# Substitutions in an antibody Fv against an Immunity protein 63 domain-containing protein

The target is an Immunity protein 63 domain-containing protein from Bacteroidota.

Target sequence: MDNNEKIYSFLKSNGFELIEKDTSAFFGDYYDTFSNGFFQLRFSSSKSFETVDIRSNQPNESWYDLALVKALLYDEKNLNNVTFIEEHRSFLQKKLTNIAELFSDVDYPATKKRLEELGNERAEQMFPGMRK

Starting Fv, numbered sequentially along each chain: VH: EVQLVESGGGLVQPGGSLRLSCAASGFISDKSLFHWVRQAPGKGLEWVASILLSSGSTSYADSVKGRFTISADTSKNTAYLQMNSLRAEDTAVYYCARTDFYFANYRPIFSENDYWGQGTLVTVSS VL: DIQMTQSPSSLSASVGDRVTITCRASQSINYYLAWYQQKPGKAPKLLIYSYSNLASGVPSRFSGSRSGTDFTLTISSLQPEDFATYYCQQYGSGFTFGQGTKVEIK

Computed backbone of the complex, before any changes:
Amino acid sequence: MDNNEKIYSFLKSNGFELIEKDTSAFFGDYYDTFSNGFFQLRFSSSKSFETVDIRSNQPNESWYDLALVKALLYDEKNLNNVTFIEEHRSFLQKKLTNIAELFSDVDYPATKKRLEELGNERAEQMFPGMRK
Amino acid sequence: EVQLVESGGGLVQPGGSLRLSCAASGFISDKSLFHWVRQAPGKGLEWVASILLSSGSTSYADSVKGRFTISADTSKNTAYLQMNSLRAEDTAVYYCARTDFYFANYRPIFSENDYWGQGTLVTVSS
Amino acid sequence: DIQMTQSPSSLSASVGDRVTITCRASQSINYYLAWYQQKPGKAPKLLIYSYSNLASGVPSRFSGSRSGTDFTLTISSLQPEDFATYYCQQYGSGFTFGQGTKVEIK
């Protein structure tokens, strides 16, 4: 049973539509992309690693690990904490409205700056306990 | 093919110092993490220290903090372990290892490549 | 630091047996787990990275799986060259090896 069935139904009930499904599955990999017109969520598996990425619908925007949005909203200090797919699903179910505010046209420029700062800090923390 | 060769092991008295080297042949990406891992006679593997080549960031096992220093000279394709205030419990074969990785969407992804040297013996005995 | 509790510490098995070795992480490490094989007098050899991906050149009789913080290495049909010591290593929060599992011929 695909564990994404419940989260997919939840997203559809909240105005998301499936806009892309990978039909060229190499090595059993997949990804499904949902959009609500303002941002996209991409569920993917690569070499058995399941994860969720998020991207603004604005042109030429980059994908971010959804875990960085979670870190932003919960003020998480250890940015390299492991986030399982089940945690991504739970986060989406609990915080979809807050995520939507962060990706609104008004707030997204600030959100983007914050996510890039967190992403750079995550790279500095890539292995907890490492320091310059 | 990449090879790692450790050197600098030997017999040393407690309280002494020793510097280990890990010379790599072949290309080394700045997206590499070098490790020192040791194994006491008849015992399991113990991680000692790591250095991330891109930033120079380091990490140490609690058992060696303040006594050991990991470093790297990328122009020489060489990592080092400076070991000071050596103790009998530091007696082990010391391996150098390398792990490559890259980032996608700010997520670290480790490559399937992992390289180990053959080890160099350090004996700390009075 | 994250502790890796590896079990069993040793086992005896015959050629052709299915062998299962487990590691439990003291906290979440996502998929950042590796399995290594080590033969006497040799450096460890990477078998599995990211808990389930076979390293280059590793035979398909080796497999890895995860359930939460419990990780399993399985050898589906033990071969003579598989008698060795196996270690798990987490790399999600620092670096930590399990104690090792010695697989001996019965």

All structures and binding effects described here are computed rather than measured, and they may be mistaken.

## Round 1: light N30L

Light N30L is predicted to weaken binding. In the starting design, which is the first reference, this CDR-L1 asparagine rests against target V82. Leucine might seem a natural partner for valine, but the site may prefer a smaller or more polar side chain. The variant cannot be placed reliably on the target, so this remains an inference. N30 stays.

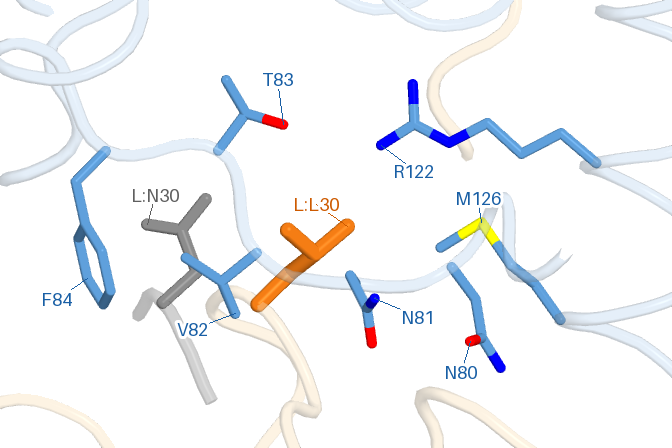
Light N30L near target N81, V82 and F84, with the old side chain in gray, the new one in orange and target residues in blue. In every panel, a dashed line is a polar contact in that particular model; some don't hold up in repeat predictions, and the text doesn't count them.

## Round 2: light G94Y

With light G94Y, predicted binding is essentially unchanged. The CDR-L3 glycine only grazes target P128. A tyrosine ring could in principle stack against proline, but the variant has no dependable pose to show whether it does. The substitution is not kept.

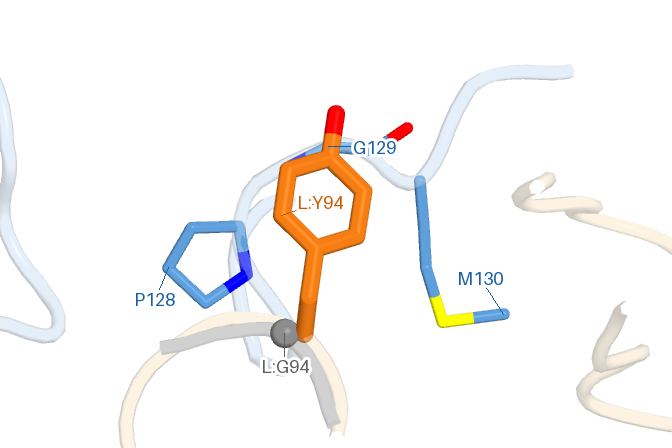
Light G94Y, laid onto the reference pose, near target P128, G129 and M130.

## Round 3: heavy I51P

Predicted affinity falls with heavy I51P. This CDR-H2 isoleucine makes only marginal contact with target M130, and the variant's pose is uncertain. Proline restricts the backbone and removes an amide hydrogen, so the cost may come from distorting the loop. The reference stands.

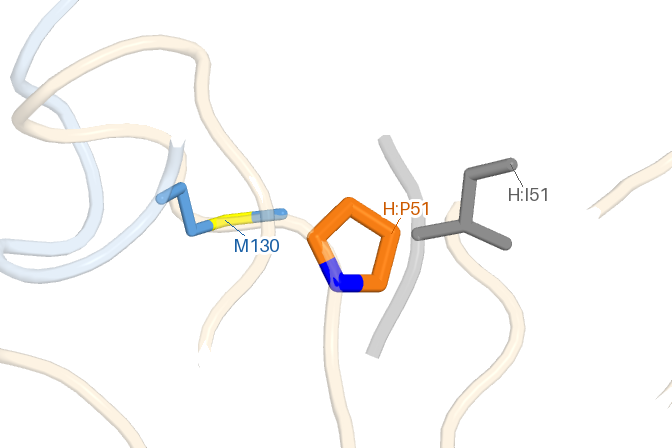
Heavy I51P, laid onto the reference pose, near target M130.

## Round 4: light N30T

Light N30T is predicted to be advantageous. Threonine keeps the contact with target V82 and adds one with N81, while the backbone of light G92 gains a hydrogen bond to target N80. Elsewhere, heavy L33 and S59 leave target M130, and heavy T58 loses its backbone hydrogen bond to target R131.

Together with round 1, this suggests that a compact side chain with a hydroxyl group suits the partly polar loop better than a larger, purely hydrophobic one. The variant becomes the reference.

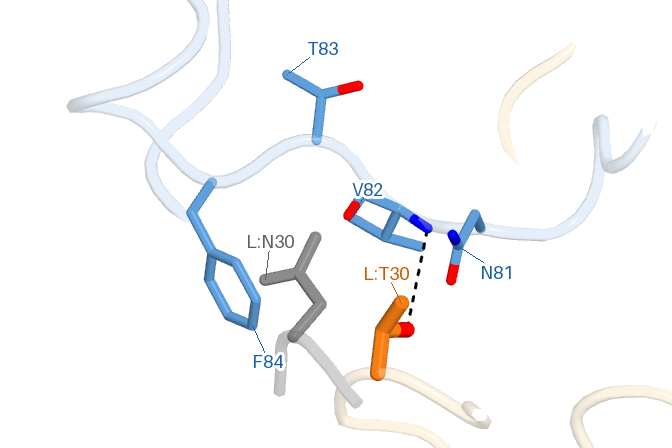
Light N30T beside target N81, V82, T83 and F84.

## Round 5: heavy L52N + light Y32G + light S50F

Heavy L52N + light Y32G + light S50F gives a large predicted loss. In the reference, heavy L52 contacts target F127, light Y32 contacts target V82, and light S50 lies against target F49. The substitutions make the first contact polar, remove the side chain from the second and add bulk to the third. Any of these could be harmful, and with neither a reliable pose nor separate variants, the blame cannot be assigned. All three are discarded.

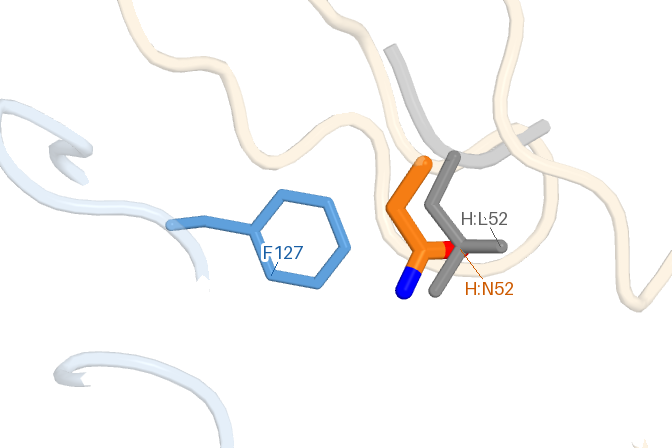
Heavy L52N, laid onto the reference pose, beside target F127.

## Round 6: heavy S57T

Predicted affinity rises with heavy S57T. The CDR-H2 serine touches target M130, whereas threonine reaches both M130 and F127. Heavy F103 also gains contact with target F127. In this pose, the added methyl group plausibly helps cover the hydrophobic surface without sacrificing the hydroxyl. T57 joins the reference.

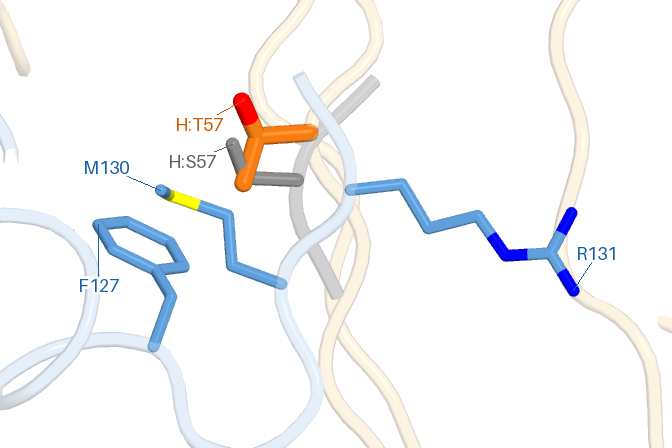
Heavy S57T near target F127, M130 and R131.

## Round 7: heavy Y106W

Heavy Y106W is predicted to be damaging. In CDR-H3, tyrosine and tryptophan both lie against target Y64, L68, E116 and G119, and both form a backbone hydrogen bond to target R122. Heavy N105 even gains packing against target D53, so the contacts do not explain the loss. The reference keeps Y106.

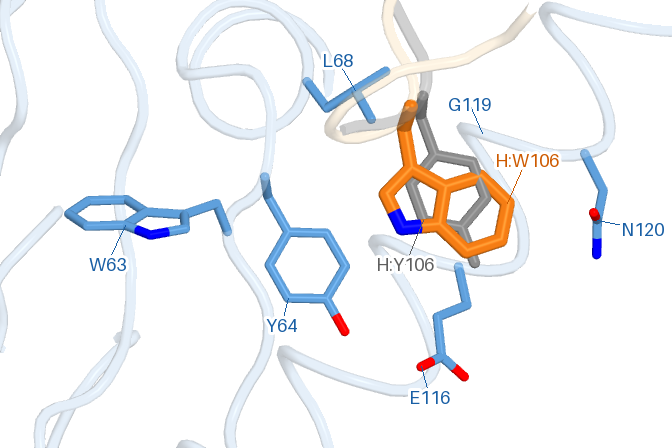
Heavy Y106W among target Y64, L68, E116 and G119.

## Round 8: heavy S59N + heavy F101Y + light S28Y

Predicted binding is sharply reduced by heavy S59N + heavy F101Y + light S28Y. In the reference, heavy S59 touches target F127 and P128 and hydrogen-bonds to the P128 backbone. Heavy F101 sits against target M126 and F127, and light S28 hydrogen-bonds to target N81.

Enlarging the serines could disrupt their short-range hydrogen bonds, and the hydroxyl of heavy Y101 could be poorly accommodated among hydrophobic neighbors. No trustworthy pose emerges, and the effects cannot be separated. None of the substitutions is retained.

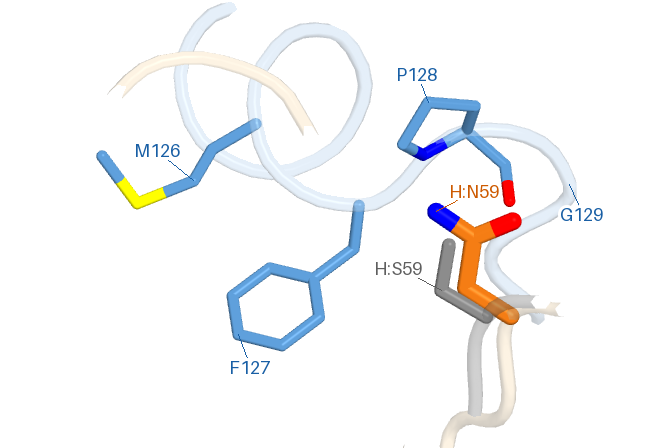
Heavy S59N, laid onto the reference pose, near target M126, F127, P128 and G129.

## Round 9: heavy F103I

Heavy F103I is predicted to weaken binding greatly. The CDR-H3 phenylalanine contacts target A123 and F127, and the isoleucine variant has no well-defined pose. Both side chains are hydrophobic, so the result suggests a need for the reach or flat face of the ring. F103 remains.

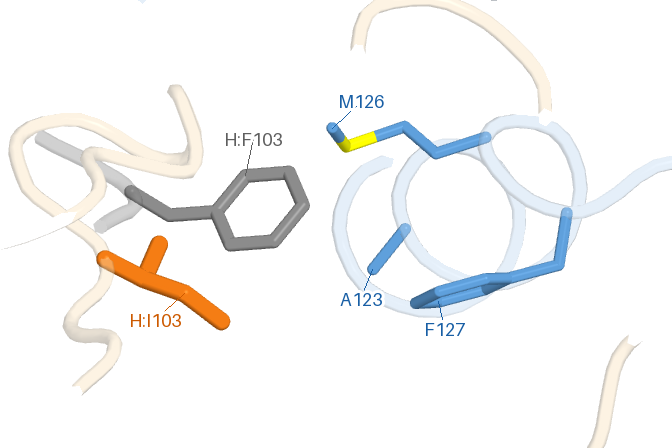
Heavy F103I near target A123, M126 and F127.

## Round 10: heavy P108I

Predicted affinity falls steeply with heavy P108I. The CDR-H3 proline contacts target M126. Isoleucine touches more of the target, namely N81, A123, M126 and F127, and forms a backbone hydrogen bond to N81.

Its neighbors fare worse, as heavy F101 loses target M126, heavy F103 loses target F127, and heavy N105 loses target Y64. In this setting, the isoleucine appears to gain its contacts at the expense of the rest of the loop. The reference is unchanged.

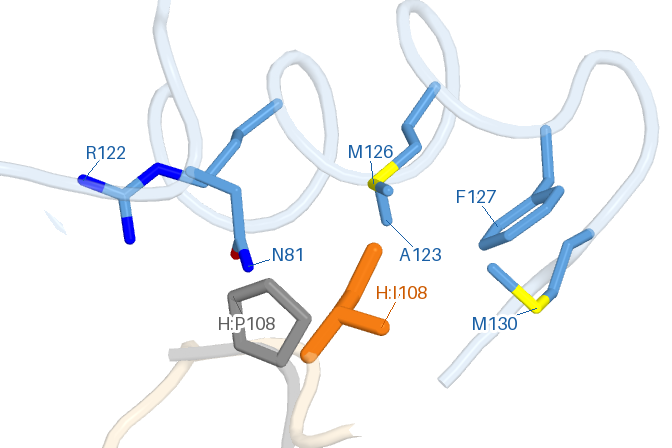
Heavy P108I among target N81, A123, M126 and F127.

## Round 11: light Y91L

A large predicted loss follows light Y91L. Both the original CDR-L3 tyrosine and the leucine only brush target M126, so the differences lie elsewhere. Heavy L52, T57 and S59 all lose target F127, although heavy F110 gains it and light Y51 gains target F84. The tyrosine may act indirectly, supporting the arrangement of loops that holds CDR-H2 against the target. Y91 is kept.

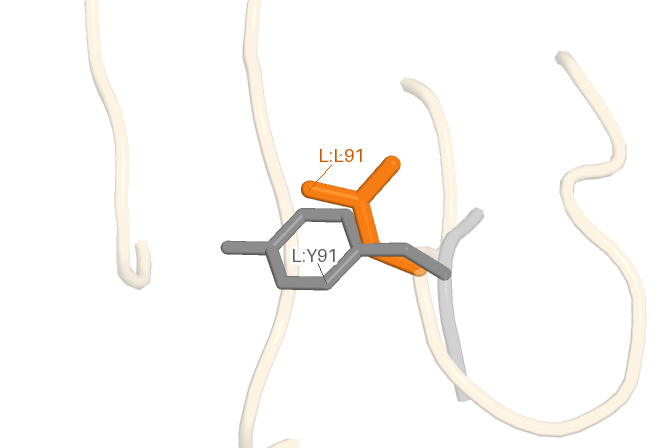
Light Y91L, with no target residue close enough to be drawn.

## Round 12: heavy T57S + heavy Y106W + light Y32P

Predicted binding is improved by heavy T57S + heavy Y106W + light Y32P. The pose shifts, and heavy position 57, a serine again, exchanges target F127 and M130 for contact with P128 and a hydrogen bond to its backbone. Heavy S59 loses its own bond to that backbone. Heavy W106 keeps target Y64, E116 and G119 and reaches K132, but gives up L68 and the bond to R122. Light P32 retains target V82 but not M126.

Target F127 gains heavy S50 as a partner while losing heavy F101 and F103, and target M130 now meets heavy L52 and F101. Earlier rounds favor both T57 and Y106, so the new pose may change what these positions prefer. Alternatively, light P32 may outweigh the cost of replacing them. No single substitution can be credited, and all three enter the reference.

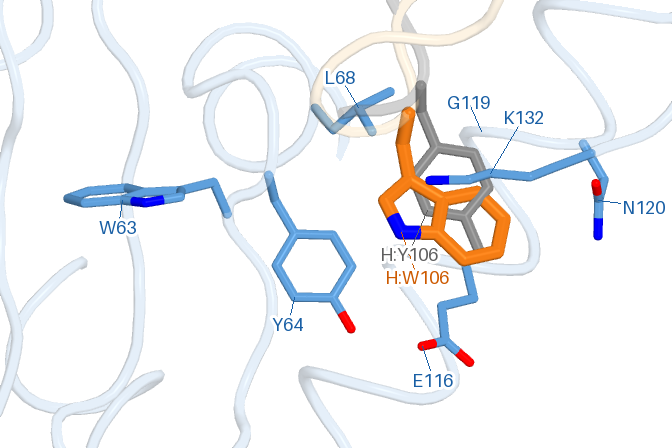
Heavy Y106W near target Y64, E116, G119 and K132.

## Round 13: heavy P108I + light Y51R + light N53R

Heavy P108I + light Y51R + light N53R brings a predicted gain. Heavy P108 touches target R122 and M126, whereas I108 lies against A123, M126 and M130, a hydrophobic patch that suits isoleucine. In CDR-L2, light R51 keeps target F84 but loses the tyrosine's contacts with F49 and V82. Light position 53 moves from target K47 to F49, placing each arginine beside an aromatic ring.

Light T30 gains a hydrogen bond to the backbone of target V82, and heavy R107 trades its hydrogen bond with target T51 for one with the V52 backbone. Unlike in round 10, the isoleucine arrives without the neighboring losses at heavy F101, F103 and N105, perhaps because the pose has shifted. Its own contribution is not isolated, and the whole set is carried forward.

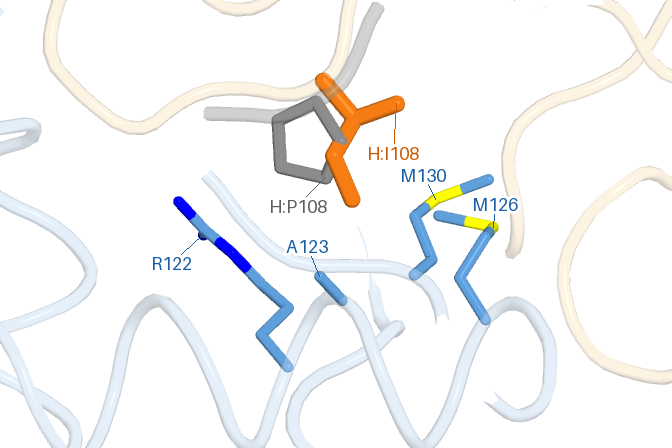
Heavy P108I among target R122, A123, M126 and M130.

## Round 14: light R53N

The reversion light R53N is predicted to be tolerated, with no clear change in binding. Asparagine returns to target K47 and leaves F49. Light T30 loses a hydrogen bond to the target V82 backbone, light P32 loses V82, and light R51 loses target F84, all at little apparent cost. The gain in round 13 therefore probably owes more to heavy P108I, light Y51R or both. The reference keeps R53.

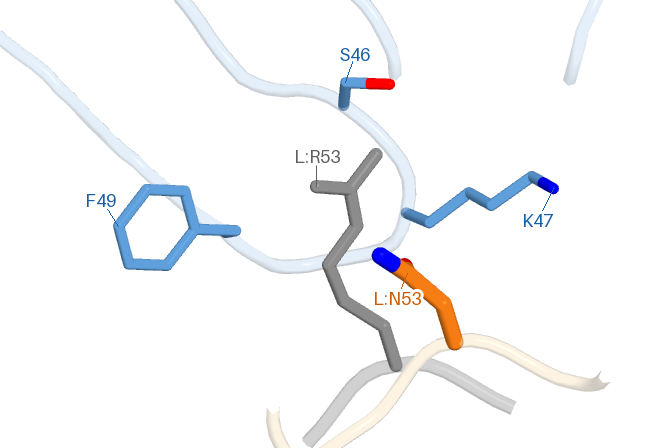
Light R53N near target S46, K47 and F49.

## The final design

The best design is the reference from round 13. It differs from the start by heavy Y106W + P108I and light N30T + Y32P + Y51R + N53R. Its predicted binding is greatly improved, and its interface is modelled with confidence.

Final sequence: VH: EVQLVESGGGLVQPGGSLRLSCAASGFISDKSLFHWVRQAPGKGLEWVASILLSSGSTSYADSVKGRFTISADTSKNTAYLQMNSLRAEDTAVYYCARTDFYFANWRIIFSENDYWGQGTLVTVSS VL: DIQMTQSPSSLSASVGDRVTITCRASQSITYPLAWYQQKPGKAPKLLIYSRSRLASGVPSRFSGSRSGTDFTLTISSLQPEDFATYYCQQYGSGFTFGQGTKVEIK

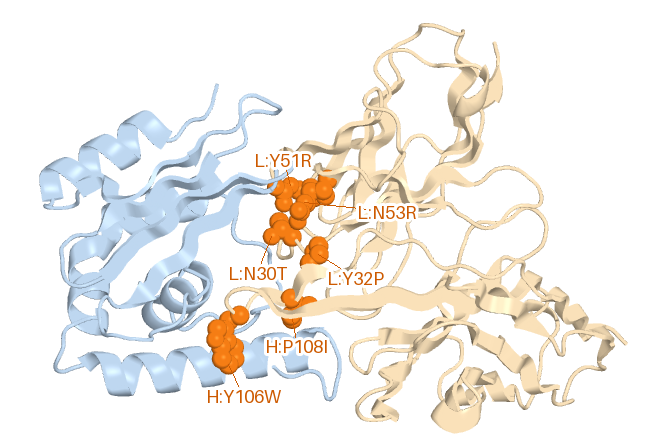
The final complex, with the target in pale blue, the binder in pale orange and the side chains that differ from the start as orange spheres.

## What this target wants from a binder

The predictions favor hydrophobic coverage of target A123, M126, F127 and M130, supplied mainly by heavy L33, L52, F101, F103, I108 and F110 and light F95. A small hydroxyl-bearing residue at heavy 57 fits alongside them, and a large aromatic at heavy 106 lies against target Y64, E116 and G119.

The acidic target residues D53 and D65 pair with heavy N105 through hydrogen bonds and heavy R107 through salt bridges. Heavy E112 with target K47 and light R66 with target E86 add further charge pairs, although no round tests these polar positions. Along the target loop from N78 to F84, the predictions favor a compact polar threonine at light 30, with light Y31 and the backbone of light G92 adding hydrogen bonds. Light 53 accepts either arginine or asparagine.

The predictions argue against leucine at light 30, proline at heavy 51, and replacing the ring of heavy F103 with isoleucine or that of light Y91 with leucine. Heavy W106 and I108 are disfavored as lone substitutions in the earlier pose, so they are best considered together with the changes that accompany them in the final design.